Substitutions in a nanobody against a Desulfuromonadia toxin

The surface this nanobody covers on its target, a toxin from Desulfuromonadia, runs from a polar loop with accessible backbone, across strands bearing two tryptophans and a leucine, to a helix with long charged side chains. All effects on binding described here, like the structures themselves, are computed rather than measured.

Target sequence: MQEFHYFPTPNFAARLSKIEKHDPPGHARILGVIDRLLKNPGDADGWMHGAFQGRLKKYVGRRDYRLIYHWCELCRKEGKKFEDKCGFCQQVQDNSVVFFEIYHKNEANRI

Starting nanobody: EVQLVESGGGVVQPGGSLRLSCVASRIDYSLEFIAWYRQTPGNQRDWLATIFYNGITNYADSVKGRFTVSRDNAKNTVYLQMNSLRPEDTALYYCRDLENEYWGQGTLVTVSS

Backbone model:
Amino acid sequence: MQEFHYFPTPNFAARLSKIEKHDPPGHARILGVIDRLLKNPGDADGWMHGAFQGRLKKYVGRRDYRLIYHWCELCRKEGKKFEDKCGFCQQVQDNSVVFFEIYHKNEANRI
Amino acid sequence: EVQLVESGGGVVQPGGSLRLSCVASRIDYSLEFIAWYRQTPGNQRDWLATIFYNGITNYADSVKGRFTVSRDNAKNTVYLQMNSLRPEDTALYYCRDLENEYWGQGTLVTVSS
């Protein structure tokens, strides 16, 4: 089974580490969703608006958390739409997934 | 207000084919970001395939190579072509608009020997 390469931004990695400390069950659910997206990045729940406009979102659990990510093949077909936001574009293959942010449903106004 | 309408379901023997259609209730509503799901009784909806506005597609492993999602912009219609159907493909099939999170009502596919 082909998996996509995992590329967390520094912000994503920091958020994930925080969640591990403060909500270990939520962290475990997030890891499960990451694994699923690395197998099938097109299994999105929609687009983001605002600061992350046009990047993909995926709900975690009963929508406790939201993951913001993008699929590099899609980004490149869009003319490298997020090249200036990502930082990985020159280093990664099309079969890569970049993870930008995690937030809890109660933090939606921060995003 | 927009509703999605699936059609093309029916009864088919194993190894057969069906083509499902997904249309919007409004002619001016573009179907640019669409996913297909299926659901058996007592279970959550399973993701099958997504088609993006630029034509890129992605498939679940369970249907890869057998199912093809496509879009006809002239007819404002998204299709799911299902080939080599198996009894385990029996389900209620839904399309979903991922831009605004609209769902269709579902169309039933029964694969029986």
């Amino acid at each position: 089974m082909q998996e996509f390469h995992y590329f967390p931004t520094p912000n994503f990695a920091a958020r994930l580490s925080k969640i591990e400390k403060h909500d270990p069950p939520g962290h475990a659910r997030i890891l499960g969703v990451i694994d699923r997206l690395l197998k099938n990045p097109g299994d999105a729940d929609g687009w983001m608006h605002g600061a992350f406009q046009g990047r993909l979102k995926k709900y975690v659990g009963r929508r406790d958390y939201r993951l913001i990510y993008h699929w590099c093949e899609l980004c490149r077909k869009e003319g490298k739409k997020f090249e200036d936001k990502c930082g990985f574009c020159q280093q990664v293959q099309d079969n890569s997934v970049v993870f930008f942010e995690i937030y809890h449903k109660n933090e939606a106004n921060r995003i | 207000e927009v509703q999605l309408v699936e059609s093309g379901g029916g009864v088919v023997q194993p190894g057969g084919s069906l083509r499902l259609s997904c249309v919007a209730s409004r002619i001016d509503y573009s179907l640019e970001f669409i996913a297909w799901y299926r659901q058996t009784p007592g279970n959550q909806r399973d993701w099958l395939a997504t088609i993006f506005y630029n034509g890129i597609t992605n498939y679940a492993d369970s249907v890869k190579g057998r199912f093809t999602v496509s879009r006809d912009n002239a007819k404002n219609t998204v299709y799911l072509q299902m080939n080599s159907l198996r009894p385990e493909d029996t389900a209620l099939y839904y399309c979903r608009d991922l831009e605004n999170e609209y769902w269709g009502q579902g169309t039933l596919v029964t694969v029986s020997s």

Numbering is sequential along each chain, with no antibody scheme applied. At the start, the binder's CDR2 reaches from target Gly42 in the loop, over Trp71, to the helix, while CDR3 meets target Asp45, Trp47, Lys57, Tyr59 and Arg63. This design is the first baseline, and each mutant is made from and compared with the baseline of the moment.

The first mutant combines Asn58Met and Arg96Leu. Binder Asn58, in CDR2, hydrogen-bonds to the target's Gly42 backbone and rests against Trp71. Binder Arg96, in CDR3, forms a salt bridge with target Asp45. Per the model, binding moves sharply downward. No reliable pose emerges. Both substitutions remove polar groups, a plausible cost that cannot be divided between them.

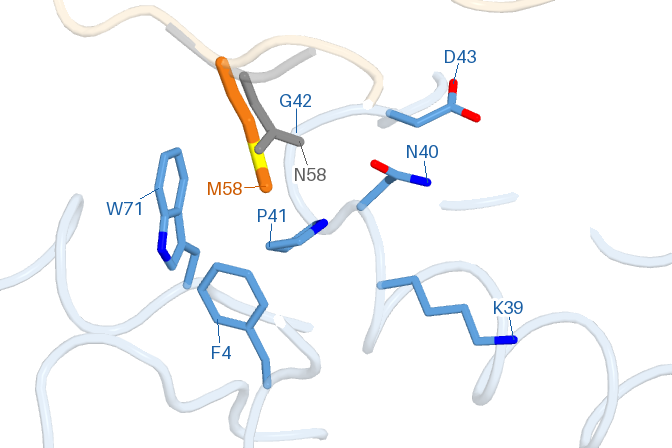
Asn58Met near target Asn40, Gly42 and Trp71, with the old side chain gray, the new one orange and target residues blue. In every panel, a dashed line is a polar contact in that particular model; only those that persist from model to model count as bonds in the text.

Next come Ile56Val and Asn58Asp. Binder Ile56 lies against target Trp71, Leu74 and Lys77, while binder Asn58 holds the loop. The pair is predicted to improve binding and enters the baseline. Valine keeps the same partners. Aspartate retains the bond to target Gly42 and adds one to Asn40, which also bonds to the backbone of binder Tyr59. This richer network may explain the gain, though neither substitution is tested alone.

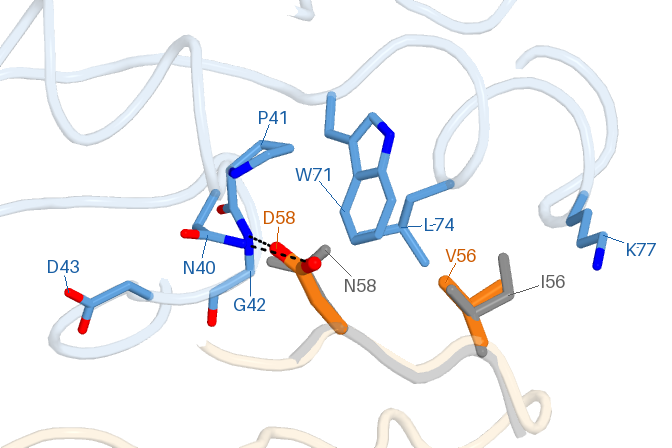
Ile56Val and Asn58Asp with target Asn40, Gly42, Trp71, Leu74 and Lys77.

Thr50Asn changes a CDR2 residue that hydrogen-bonds to the target's Gly42 backbone. The computed binding call is a large loss. The binder can no longer be placed with confidence. Asparagine can also donate a hydrogen bond, but its longer reach may not suit the space threonine occupies.

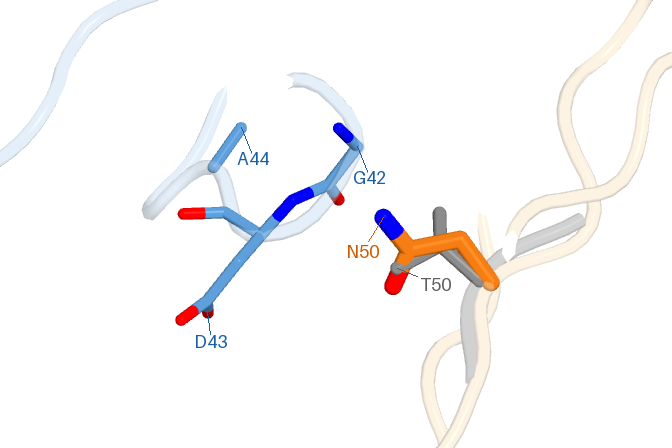
Thr50Asn laid onto the earlier pose, beside target Gly42, Asp43 and Ala44.

Tyr59Leu comes with Arg96Lys. Binder Tyr59 bonds to target Asn40 through its backbone, and binder Arg96 pairs with target Asp45 while lying near the like-charged Arg63. This mutant is expected to bind about as well as the baseline, which is kept. Leucine preserves the backbone bond, and lysine bonds to the backbone of target Asp45. The backbones of binder Leu98 and Glu99 gain bonds to target Trp47 and His49, perhaps offsetting the lost salt bridge.

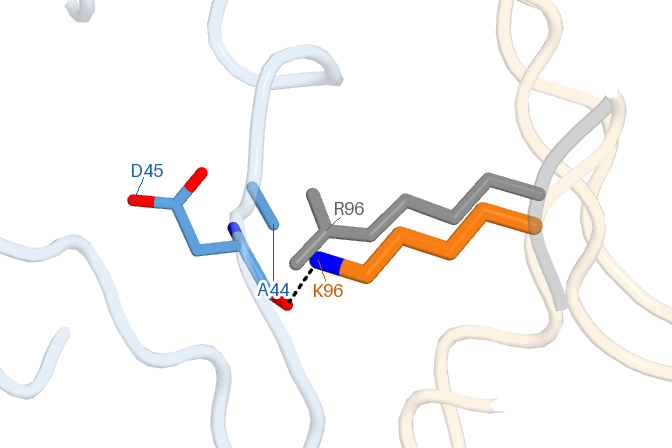
Arg96Lys beside target Ala44 and Asp45.

Glu99Arg reverses the charge of a CDR3 residue that leans on target Trp47 and hydrogen-bonds to it. Modelled binding falls far below the baseline, and no dependable pose is found. Glutamate can accept a bond from the tryptophan's ring NH, a role that arginine, a donor, is unlikely to fill.

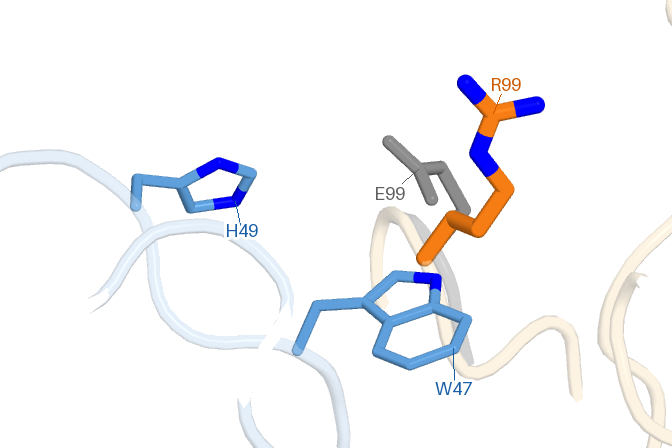
Glu99Arg laid onto the earlier pose, near target Trp47 and His49.

Asn54Val alters a CDR2 residue that only grazes Leu74, Lys77 and Glu78 on the target helix. It is predicted to improve binding and is carried forward. Valine settles against target Lys77 and Glu78, and binder Leu98 picks up a contact with target Asp45. The helix side chains have charged tips but hydrocarbon stems, which likely suit a small nonpolar neighbor.

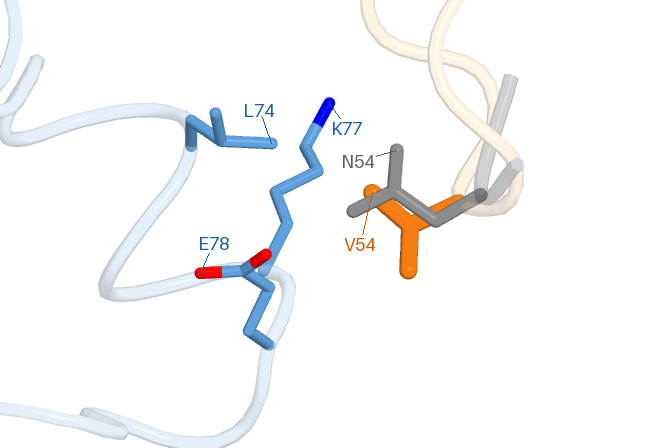
Asn54Val with target Leu74, Lys77 and Glu78.

Thr50Val and Thr57Ser replace two binder threonines, the first bonded to target Gly42 and the second just brushing target Trp71. The predicted call is a loss. Valine touches Gly42 without a hydrogen bond, and serine remains peripheral. Because valine nearly matches threonine in shape, the missing hydroxyl is the likelier cause, although serine may contribute.

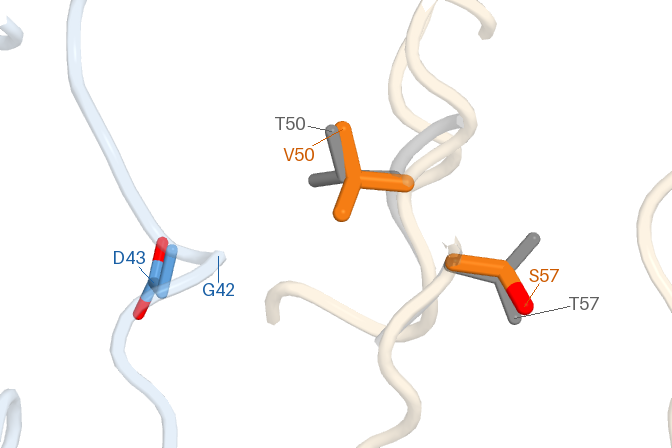
Thr50Val and Thr57Ser with target Gly42 and Asp43.

Asp58Glu lengthens the binder side chain bonded to target Asn40 and Gly42, while Leu98Pro changes the one resting on target Asp45. By the model's prediction, the mutant should bind far less tightly than the baseline. Glutamate keeps the Gly42 bond but loses the Asn40 bond. Proline still touches Asp45, yet CDR3 loses its salt bridges to target Asp45 and Lys57 and its bond to target Tyr59. An overlong acid, a loop constrained by proline, or both could be responsible.

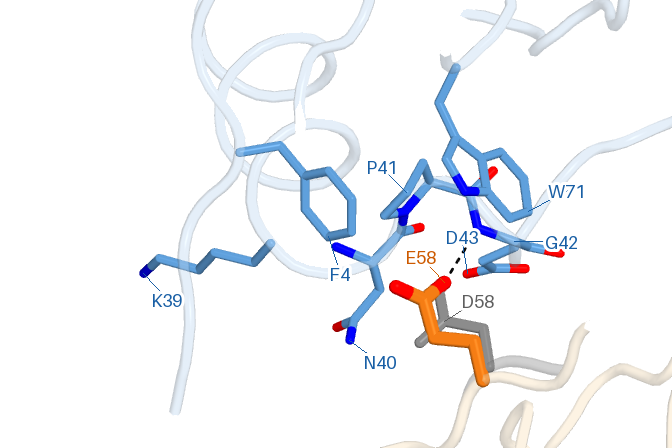
Asp58Glu near target Asn40, Pro41, Gly42 and Trp71.

Phe33Ala is paired with Tyr53Lys. Binder Phe33, in CDR1, covers target Gly46, Trp47 and Leu56, whereas binder Tyr53 has no consistent partner in this baseline. Per the model, binding moves upward, and both substitutions are kept. Alanine touches only target Trp47, and lysine finds no lasting contact. Binder Val56 now reaches target Glu73, binder Glu99 bonds to target His49, and binder Arg96 trades its salt bridge for a bond to the backbone of target Asp45. The bridge to target Lys57 is lost. Less bulk may let the interface resettle, but the contacts do not clearly explain the gain.

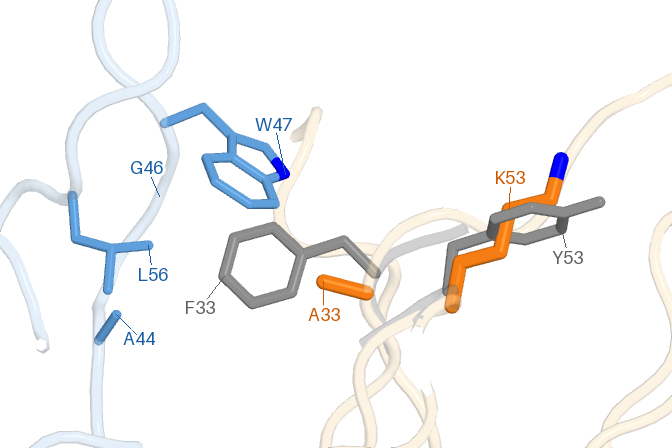
Phe33Ala and Tyr53Lys with target Ala44, Gly46, Trp47 and Leu56.

Arg96Tyr and Leu98Val both fall in CDR3, where the arginine bonds to the target's Asp45 backbone and the leucine now rests on target Ala44. Together they are predicted to impair binding severely. The model settles on no trustworthy arrangement. A rigid ring may be unable to reproduce the backbone bond that flexible arginine or lysine makes, though the shorter valine could also matter.

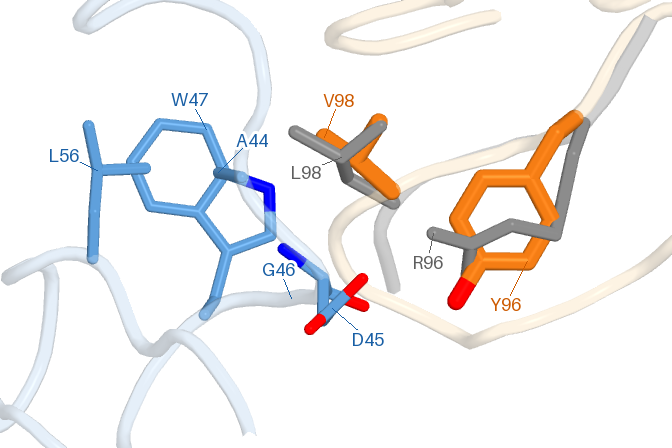
Arg96Tyr and Leu98Val laid onto the earlier pose, near target Ala44, Asp45 and Trp47.

Phe52Asn accompanies Tyr59Gln. Binder Phe52 sits among target Trp47, Leu56, Trp71 and Leu74, and binder Tyr59 offers its backbone to target Asn40. The computed call is a heavy loss, with the pose left uncertain. Glutamine could supply the same backbone bond, so suspicion falls mainly on putting a small amide into the hydrophobic patch.

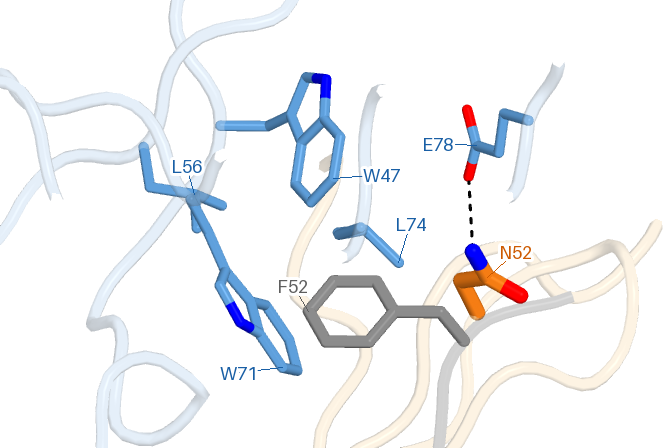
Phe52Asn among target Trp47, Leu56, Trp71 and Leu74.

Ala33Ser adds a hydroxyl to the binder methyl group touching target Trp47. As modelled, this mutant should bind much less tightly than the baseline. It yields no convincing pose. Burying a hydroxyl without a partner may be costly, although no contacts are available to explain so large an effect.

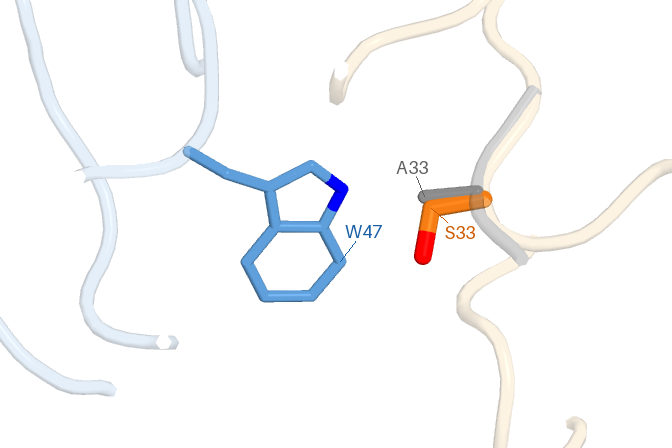
Ala33Ser laid onto the earlier pose, beside target Trp47.

Ala33Phe and Val54Asn restore two starting residues. The alanine touches target Trp47, and the valine lies on target Lys77 and Glu78. Modelled binding drops steeply. Phenylalanine regains its wider footprint, asparagine hardly engages the helix, and the binder loses the Val56 contact with target Glu73 and the Glu99 bond to target His49. The salt bridge to target Asp45 returns in place of the backbone bond, suggesting that this bridge does not make up for a poorer overall fit.

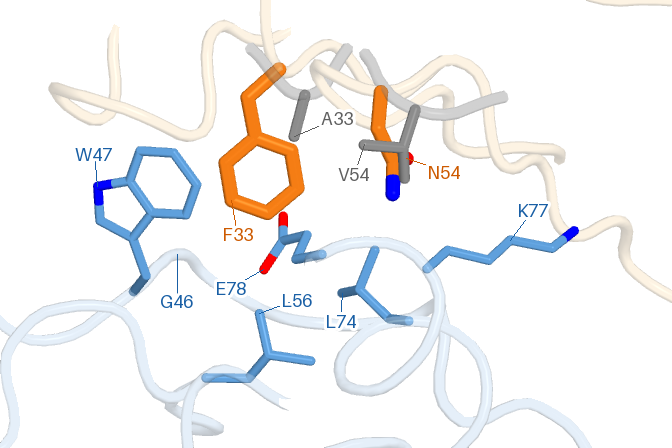
Ala33Phe and Val54Asn with target Gly46, Trp47, Leu56, Lys77 and Glu78.

Val56Met and Glu99Phe follow. The binder's valine nestles among target Trp71, Glu73, Leu74 and Lys77, and its glutamate bonds to target His49. The pair is expected to weaken binding greatly, and no pose is well supported. Methionine may crowd a site that accommodates valine or isoleucine, while phenylalanine cannot make the glutamate's hydrogen bond. Either could account for the result.

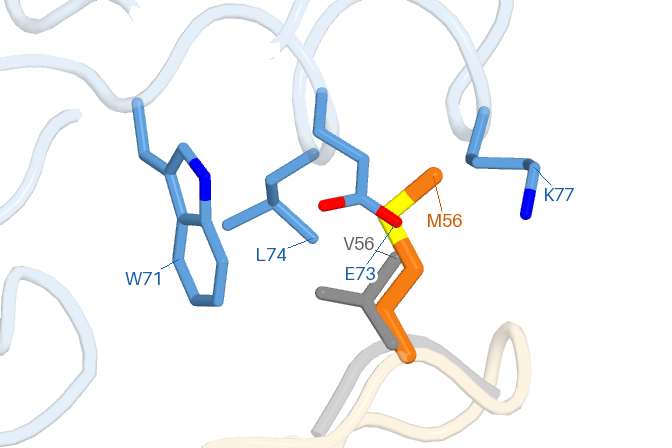
Val56Met laid onto the earlier pose, among target Trp71, Glu73, Leu74 and Lys77.

Asp58Asn and Arg96Gly remove two binder charges, one bonded to target Asn40 and Gly42, the other to the backbone of target Asp45. The predicted call is a large loss. Asparagine keeps the Gly42 bond, but neither it nor binder Tyr59 bonds to Asn40. Glycine makes no stable contact, and binder Glu101 lets go of target Tyr59 and Arg63. Anchoring appears to suffer in both CDR2 and CDR3.

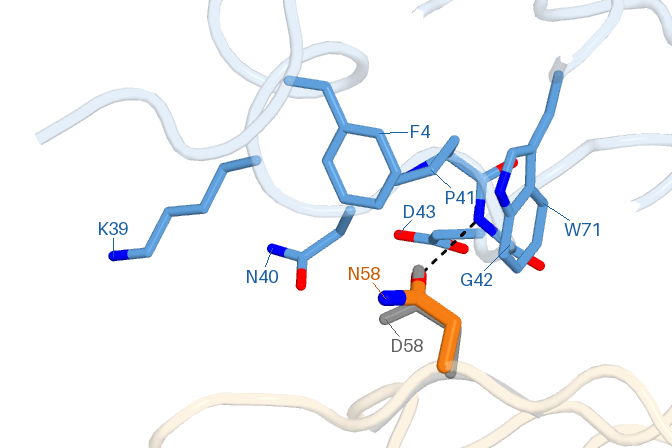
Asp58Asn near target Asn40, Pro41, Gly42 and Trp71.

Ala33Glu and Val54Asn put polar side chains where the binder touches target Trp47 and the helix residues Lys77 and Glu78. The mutant is expected to bind far more weakly than the baseline. Its placement is unresolved. A charge against the tryptophan may be unfavorable, as serine's hydroxyl seems to be, and asparagine undoes a substitution predicted to help on its own.

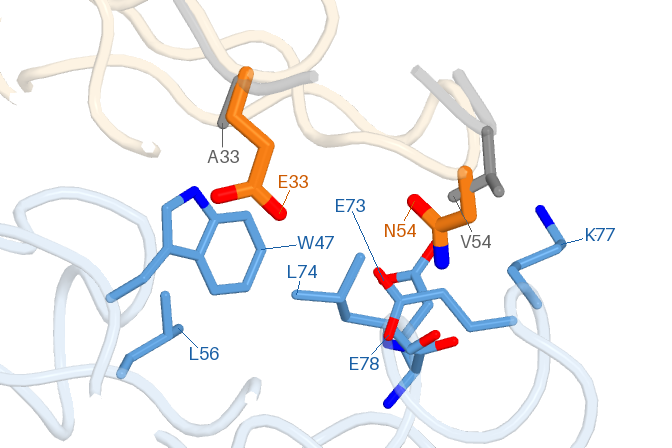
Ala33Glu and Val54Asn laid onto the earlier pose, with target Trp47, Leu56, Lys77 and Glu78.

Thr57Arg and Tyr59Glu add charges to CDR2, where the threonine skims target Trp71 and the tyrosine's backbone bonds to target Asn40. Per the model, binding moves downward. Both local contacts persist. Farther off, binder Glu99 loses target His49, and binder Glu101 exchanges target Tyr59 and Arg63 for Lys57. A shift in the binder's seating is possible, but the local contacts offer no explanation.

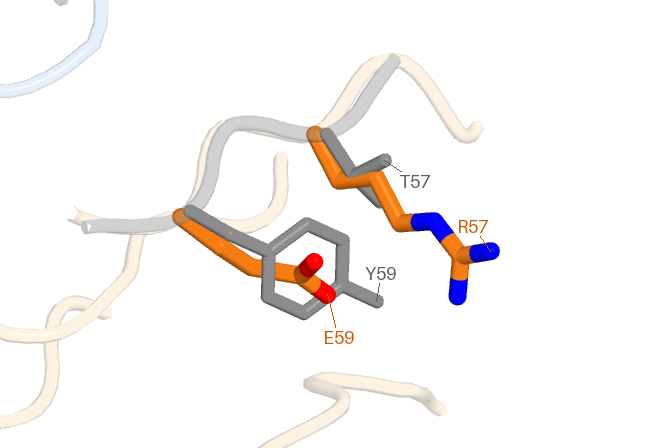
Thr57Arg and Tyr59Glu, with no target residue close enough to be drawn.

The best design carries Phe33Ala, Tyr53Lys, Asn54Val, Ile56Val and Asn58Asp. It is predicted to bind far better than the starting nanobody, with a confidently modelled interface.

Final nanobody: EVQLVESGGGVVQPGGSLRLSCVASRIDYSLEAIAWYRQTPGNQRDWLATIFKVGVTDYADSVKGRFTVSRDNAKNTVYLQMNSLRPEDTALYYCRDLENEYWGQGTLVTVSS

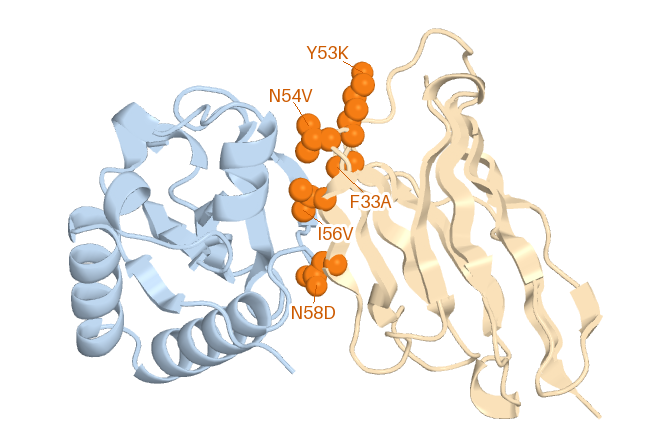
The whole final complex, with the target pale blue, the binder pale orange and side chains that differ from the start as orange spheres.

Against this target, the predictions favor a nonpolar center flanked by well-placed hydrogen bonds. Binder Phe52 fills the patch formed by target Trp47, Leu56, Trp71 and Leu74. Compact valines at binder positions 54 and 56 suit the helix, and alanine at 33, adopted together with lysine at 53, suits target Trp47. The target loop around Asn40 and Gly42 favors the hydroxyl of binder Thr50 and the short acid of Asp58, supported by the binder's framework Trp47 and Tyr59 backbone. In CDR3, the preference is for a long, basic hydrogen-bond donor at 96 facing target Asp45, with Glu99 meeting target His49 and Glu101 meeting target Tyr59 and Arg63.

Single substitutions argue against serine at binder position 33, asparagine at 50 or 54, and arginine at 99. Less certainly, because the changes come in pairs, the predictions also disfavor a polar residue at 52, longer side chains at 56 or 58, an uncharged residue at 96 and proline at 98.